Side-chain recognition between a nanobody and a Sulfurimonas plasmid stabilization protein

The surface covered by the nanobody was mainly a helical stretch of the target, a plasmid stabilization system protein from Sulfurimonas. It presented aromatic and aliphatic side chains among charged ones, with a few strand residues alongside.

Target sequence: MRIVRSKKYTTSLQEIMKFISFDSKNRALGFRNQLDKQISNIVNMPYKCRKSIYFDDEDIRDLIYKGYTIVYKVDEEKSTITIAGIKKYKAEL

Starting nanobody: QVQLVESGGGLVQAGGSLRLSCAASGRTSGIIVAGWFRQAPGKERESVAAILLSLDIIHYADSVKGRFTISRDNSKNTVYLQMNSLKPEDTAVYYCAALTADDDSDDDDEYYWGQGTQVTVSS

Structure prediction before any mutation:
Amino acid sequence: MRIVRSKKYTTSLQEIMKFISFDSKNRALGFRNQLDKQISNIVNMPYKCRKSIYFDDEDIRDLIYKGYTIVYKVDEEKSTITIAGIKKYKAEL
Amino acid sequence: QVQLVESGGGLVQAGGSLRLSCAASGRTSGIIVAGWFRQAPGKERESVAAILLSLDIIHYADSVKGRFTISRDNSKNTVYLQMNSLKPEDTAVYYCAALTADDDSDDDDEYYWGQGTQVTVSS
Repeated sequence: MRIVRSKKYTTSLQEIMKFISFDSKNRALGFRNQLDKQISNIVNMPYKCRKSIYFDDEDIRDLIYKGYTIVYKVDEEKSTITIAGIKKYKAEL
Repeated sequence: QVQLVESGGGLVQAGGSLRLSCAASGRTSGIIVAGWFRQAPGKERESVAAILLSLDIIHYADSVKGRFTISRDNSKNTVYLQMNSLKPEDTAVYYCAALTADDDSDDDDEYYWGQGTQVTVSS
């Protein structure tokens, strides 16, 4: 499976990095590097992360990282995982 | 271009409170991060608090957590810093800062700064 990052995700990541850089550029780079590792590991177990609380779809999952929610969709027919966006973490209710 | 104007500084006794305001004008729709820095005499400028406006995510320096609160009023293009339980160590010039979105320029060039407001906490 291959990972595709949406423009919505990339734009939100840039904003989050600028926010972290307000305090420390080193922490911003560390945040991105660690997040990229978490995302790359999704292909190992695509359904390990919880079902998204934002969508009623078993193929849409939420990766939780450092107070953020990364929403992604698994497309088994195309062997593709699309990283759809980033949101503020919200506990499942 | 964005202009930032701070207000609310002054002299206060230890244990007291002050509320700083930062009013933004100009092309404010592009602001993505707003916050506060401070600089005490003989020290480097340090971040105090910041807010990522799109996600409403807030960060505080460890030295002010639980005492200071950053907030905003979008209708007034204004960011506030409520400073409670003030200590002499909080004495500094406080600066409002803002970052704007820019796809093609250096991030360091995107910072806008206010003129600063003096906060003095007497023992």

Residues are numbered sequentially along each chain, without an antibody numbering scheme. All structures and binding outcomes were computed, and none was measured.

In the starting model, the nanobody's V33, A50, L52, I57 and H59 gathered around the target's F19, while V33, F37, A50, A97 and Y111 met the target's F22. The target's E15, K18, D23, K25 and K88 supplied further contacts. Each mutant was built on the best design so far, called the current lead, and compared with it. All swaps were in the nanobody.

1. The V33N + H59Y mutant was predicted to bind far less strongly than the starting design. V33 in CDR1 had rested against the target's F19 and F22, and H59 in CDR2 against F19 and D23. The mutant could not be placed reliably on the target. A polar amide may have been ill suited to the aromatic rings, or tyrosine too long for the histidine's place, but the paired swaps left the cause open.

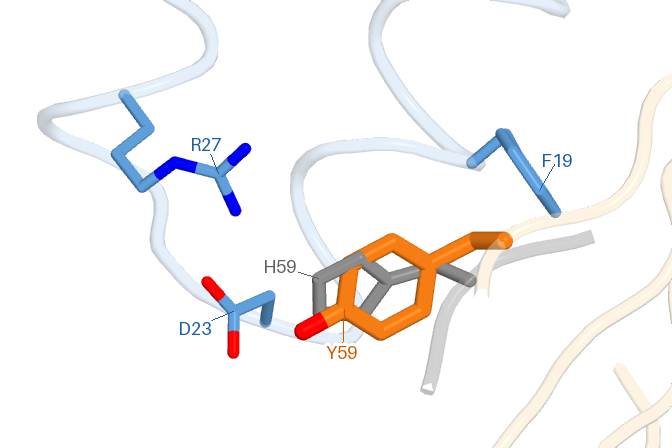
The H59Y swap near the target's F19, D23 and R27, with the old side chain gray, the new one orange and target residues blue. These views use one predicted model apiece and draw its polar contacts as dashes; the description keeps to bonds found in a majority of the models.

2. Introduced into the current lead, A34Y + L52V was predicted to impair binding severely. A34 in CDR1 had only grazed the target's F22, whereas L52 in CDR2 had lain against E15, I16 and F19. No dependable complex emerged. Tyrosine added much bulk and valine shortened a well-connected side chain, so either could have spoiled the fit.

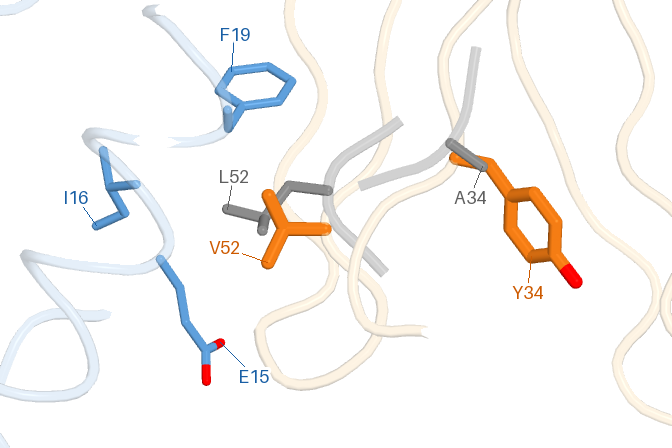
The L52V and A34Y swaps, shown with the target's E15, I16 and F19.

3. With I58M + D109F, the nanobody outperformed the current lead in the prediction. Position 58 in CDR2 just brushed the target's F19 before and after. In CDR3, D109 had lacked a steady partner, but F109 settled against the target's K18 and S21. The nanobody's V33 also reached K18, while D56 lost a backbone hydrogen bond to K88. The long hydrocarbon stem of a lysine can support an aromatic ring, which made F109 the likelier contributor, although it was not tested alone. Both swaps were carried forward.

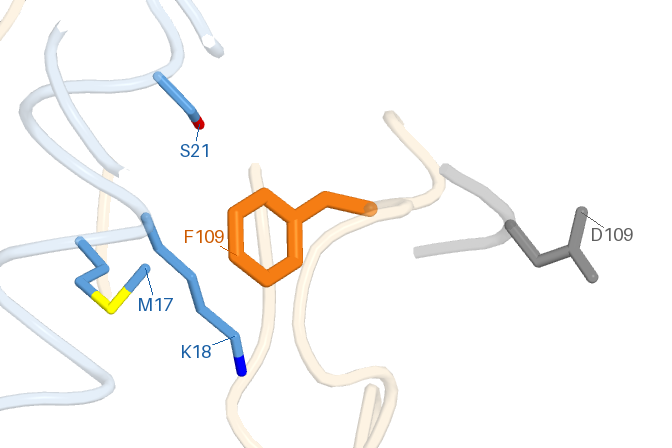
The D109F swap beside the target's M17, K18 and S21, with the old binder laid onto the new pose.

4. After I32D, the expected affinity was much lower. I32 in CDR1 had leaned on the target's E15 and K18, and the mutant had no well-defined binding mode. Aspartate removed a nonpolar surface and brought a negative charge close to E15. Repulsion from the glutamate plausibly outweighed any attraction to the lysine.

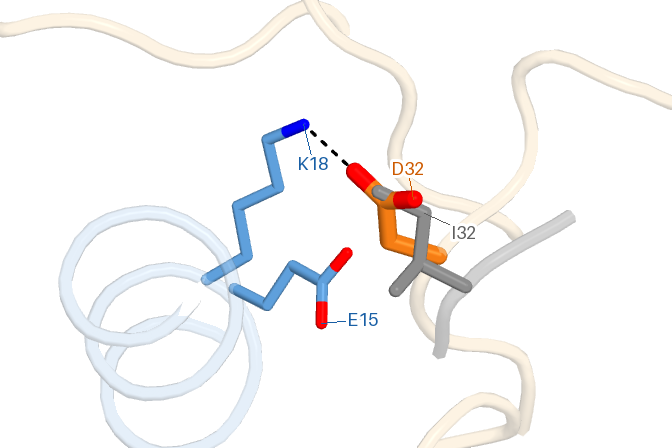
The I32D swap with the target's E15 and K18.

5. The V33Y + A50V mutant was computed to be a far weaker binder than the current lead. V33 had touched the target's K18, F19 and F22, and A50 in CDR2 had sat against the same phenylalanines. Modelling gave no trustworthy arrangement for the mutant. Both swaps enlarged small residues facing the rings, which suggested crowding without showing which was responsible.

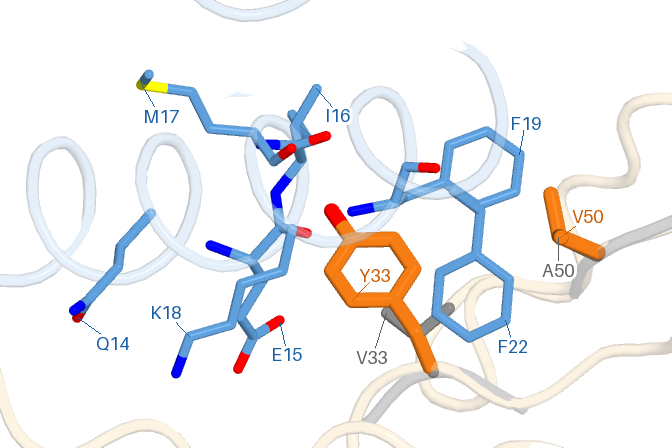
The V33Y and A50V swaps, laid onto the earlier design's pose, with target residues including K18, F19 and F22.

6. Placed in the current lead, I57V boosted predicted binding. I57 in CDR2 had contacted the target's F19, Y68 and K88. The shorter valine kept F19 and K88 but let go of Y68, which the nanobody's L55 now met, and D56 recovered its backbone hydrogen bond to K88. Removing one carbon apparently let the loop settle better against the strand residues while remaining nonpolar beside F19. V57 was retained.

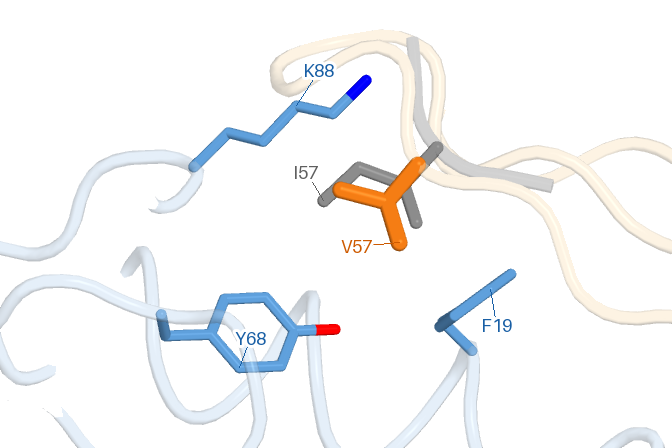
The I57V swap among the target's F19, Y68 and K88.

7. Assessed by prediction, G35L fell far short of the current lead. G35, at the end of CDR1, had been in marginal contact with the target's F22, and the leucine mutant found no reliable seat. The glycine may have mattered for the room it left, since a leucine could obstruct the ring or disturb the nanobody's own packing.

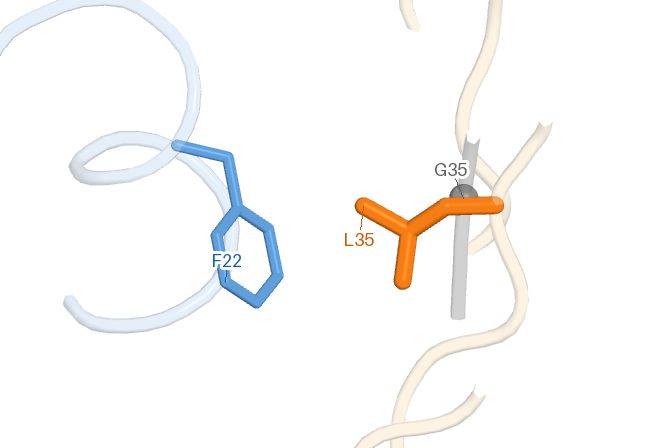
The G35L swap and the target's F22.

8. After L52N + D103E, the computed affinity dropped sharply. L52 had covered the target's E15, I16 and F19, and D103 in CDR3 had formed a backbone hydrogen bond with K18. The mutant's position on the target was uncertain. Glutamate preserved both the charge and the backbone, so suspicion fell on the polar asparagine beside I16 and F19. That reading agreed with mutant 2, though neither changed L52 alone.

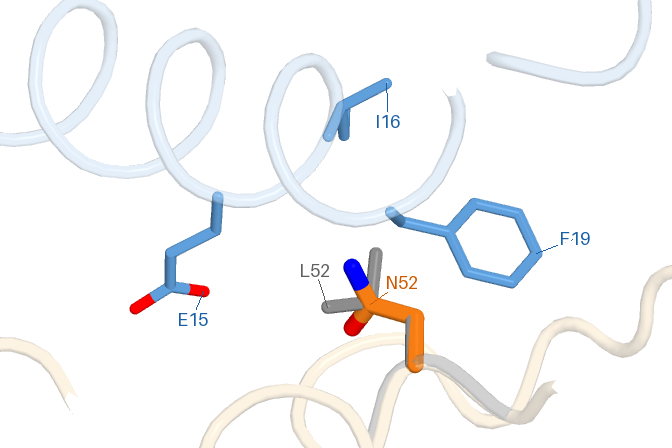
The L52N swap, laid onto the earlier design's pose, with the target's E15, I16 and F19.

9. The L55M mutant was predicted to bind more strongly. L55 in CDR2 had lain against the target's I16 and Y68, and methionine kept those partners. Its longer, flexible, unbranched chain may have followed this nonpolar patch between helix and strands more closely, but the contacts did not establish the reason. M55 joined the current lead.

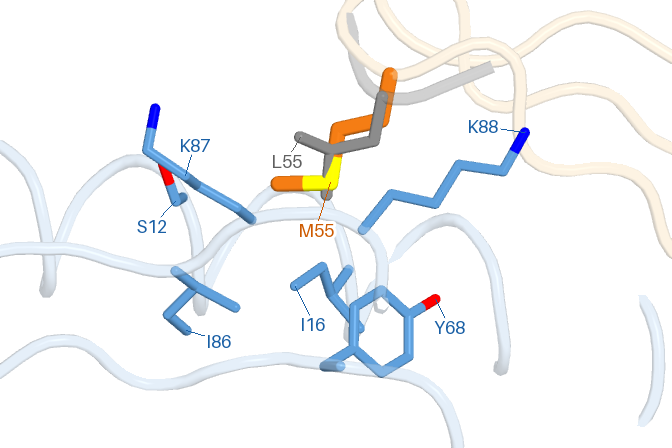
The L55M swap with the target's S12, I16, Y68, I86, K87 and K88.

10. In the current lead, I32H was predicted to weaken binding. Where isoleucine had touched both the target's E15 and K18, histidine touched only E15, although the nanobody's M55 gained contact with K87. The flat, polar ring may have fitted the stems of these charged residues less well than an aliphatic group. The setback was milder than with aspartate, and I32 stayed.

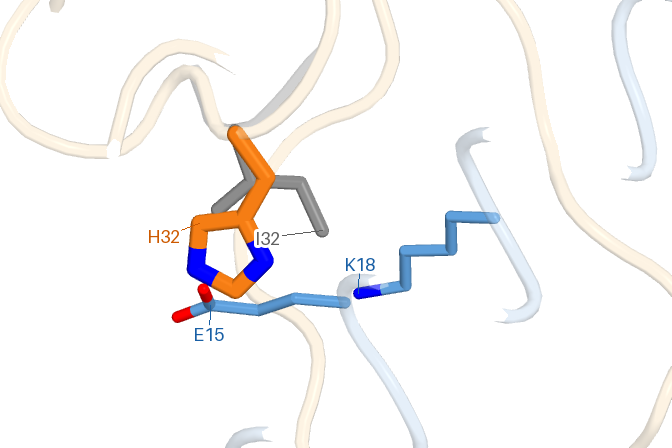
The I32H swap next to the target's E15 and K18.

11. Carrying A50D, the nanobody badly underperformed the current lead in the model. The methyl group of A50 had fitted against the target's F19 and F22, and the mutant yielded no credible complex. A carboxylate there would be partly stripped of water by the rings and would lie near the target's D23. Its extra size might also have mattered, as suspected for valine in mutant 5.

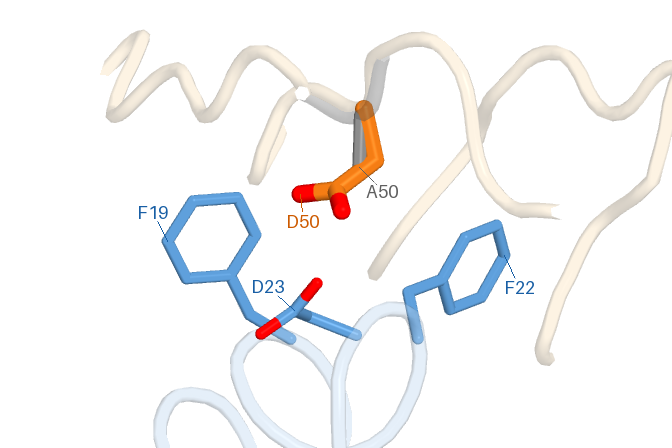
The A50D swap, laid onto the earlier design's pose, with the target's F19, F22 and D23.

12. After I32R + F109W, the predicted affinity was about the same. R32 traded isoleucine's nonpolar contacts for a salt bridge to the target's E15. W109 lay against Q14, E15 and K18, where phenylalanine had met K18 and S21. The nanobody's S47 gained a hydrogen bond to D23, but V33 lost its contact with K18 and T100 lost its backbone hydrogen bond to that lysine. Gains and losses seemed to balance, and neither swap was kept.

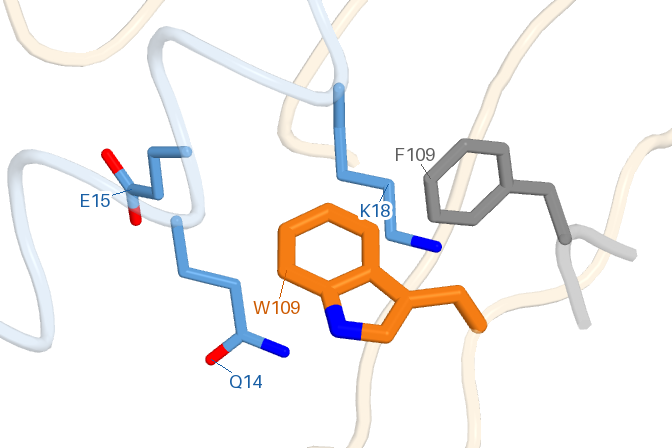
The F109W swap with the target's Q14, E15 and K18, the old binder laid onto the new pose.

13. The V33I mutant was expected to bind far less strongly. Isoleucine reached the target's K18, F19 and F22, just as valine had, but CDR3 gave ground: A97 parted from F22, F109 parted from S21, and T100 lost its backbone hydrogen bond to K18. One added carbon seemed enough to wedge the helix away from the loop. Together with mutants 1 and 5, this suggested a site closely matched to valine.

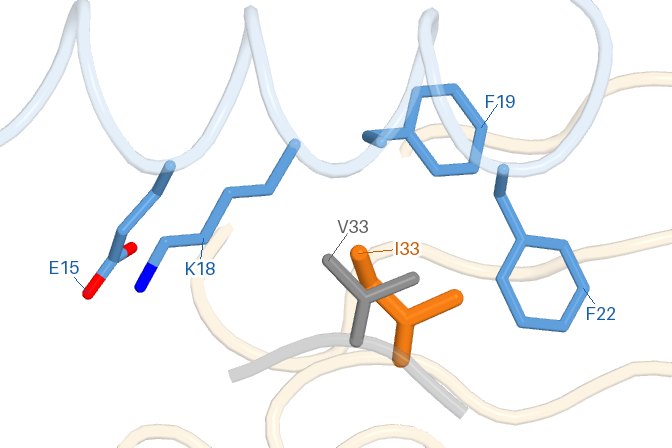
The V33I swap with the target's E15, K18, F19 and F22.

14. Swapped into the current lead, I32V + M58I improved modelled binding. V32 kept the target's E15 and released K18, while position 58, restored to its starting residue, still only skimmed F19. Elsewhere in the nanobody, A101 gained a backbone hydrogen bond to K18, Y111 gained a hydrogen bond to the backbone of S21, and M55 reached K87. The smaller valine may have let CDR3 close on the helix, though the two swaps were not separated. Since H32 had also released K18, that loss alone could not explain the histidine result. Both swaps were carried forward.

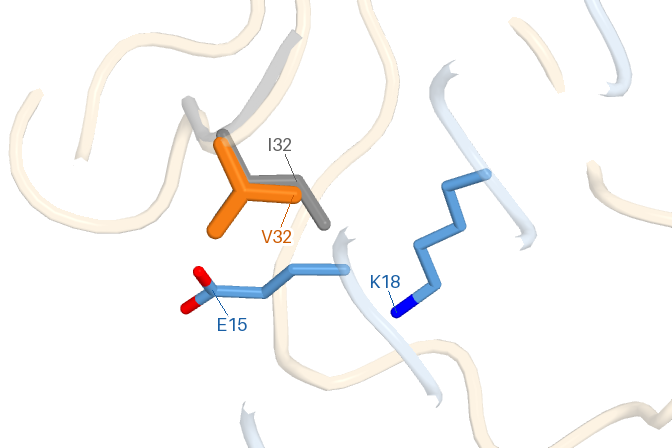
The I32V swap alongside the target's E15 and K18.

15. When M55T was assessed, its predicted binding lay far below that of the current lead. M55 had by then stretched across the target's I16, Y68, I86 and K87. Threonine made only glancing contact with K88 and K90, and the nanobody's L52 lost hold of I16. A short, polar residue apparently could not span a patch that both leucine and methionine had reached.

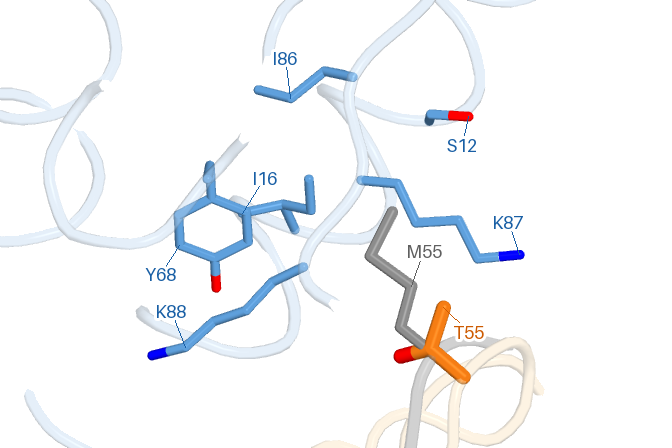
The M55T swap with the target's S12, I16, Y68, I86, K87 and K88.

16. After S105R + Y111T, the modelled affinity was much lower. In CDR3, S105 had made a backbone hydrogen bond with the target's Q14, and Y111 had rested on F22 while hydrogen bonding to the backbone of S21. Neither replacement held a steady contact, and the nanobody's V33, T100 and A101 lost their interactions with K18. Threonine lacked tyrosine's ring and reach, a plausible cause, but arginine may also have unsettled the loop.

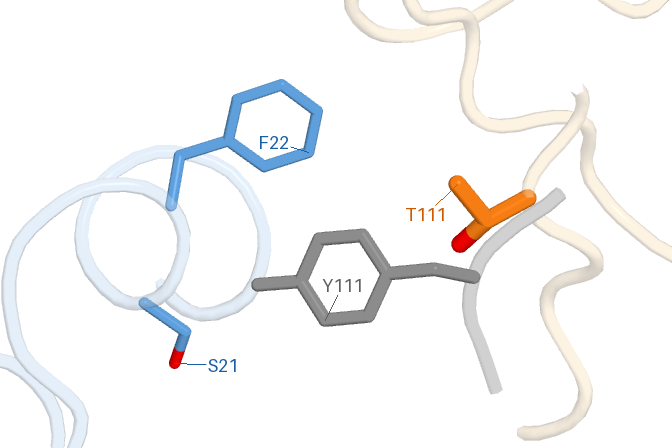
The Y111T swap near the target's S21 and F22.

17. The H59D mutant was expected to bind much more weakly. H59 had lain between the target's F19 and D23, and its replacement left no convincing bound arrangement. Histidine could offer a ring to the phenylalanine and a polar edge to the aspartate. The new carboxylate offered little to F19 and presumably repelled D23.

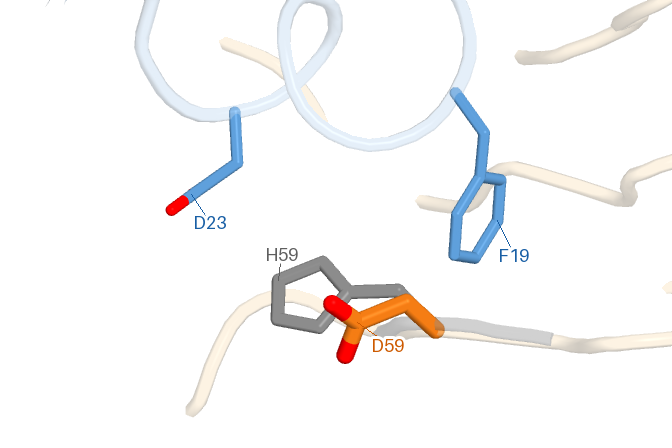
The H59D swap, laid onto the earlier design's pose, with the target's F19 and D23.

The best design overall was mutant 14, which differed from the start by I32V + L55M + I57V + D109F. It was predicted to bind far better than the starting nanobody, and its interface was modelled with confidence.

Final nanobody: QVQLVESGGGLVQAGGSLRLSCAASGRTSGIVVAGWFRQAPGKERESVAAILLSMDVIHYADSVKGRFTISRDNSKNTVYLQMNSLKPEDTAVYYCAALTADDDSDDDFEYYWGQGTQVTVSS

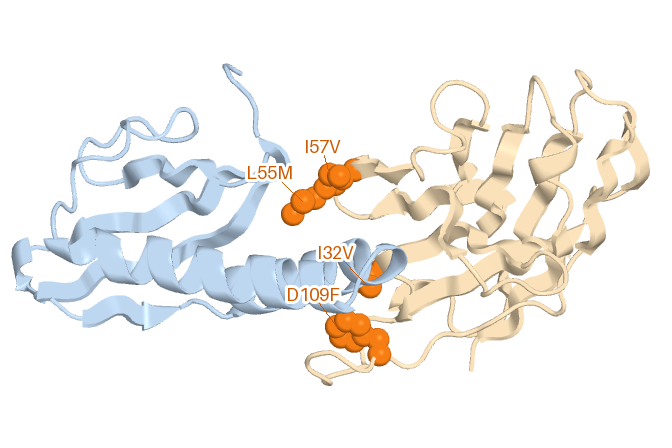
The whole final complex, with the target pale blue, the nanobody pale orange and side chains that differ from the start as orange spheres.

The predictions favored a close, largely nonpolar fit around the target's F19 and F22. On the nanobody, this meant valine at 33, little bulk at 35 and 50, and probably leucine at 52, with H59 between F19 and D23. Toward the strands, they favored a long, flexible hydrophobic residue at 55 to cover the target's I16, Y68, I86 and K87, and a compact valine at 57. Beside the target's E15, the best design had a small aliphatic residue at 32, although arginine was tolerated in combination with W109.

In CDR3, the favored designs held aromatic residues at 109, against the target's M17, K18 and S21, and at 111, against F22. The final model also had backbone hydrogen bonds to the target's Q14 and K18, and salt bridges from the nanobody's D106 and D108 to R32 and K25, which no swap tested. The predictions argued against acidic side chains at nanobody positions 32, 50 and 59, a short polar residue at 55, and added bulk facing the target's phenylalanines, where even one extra carbon at 33 was costly.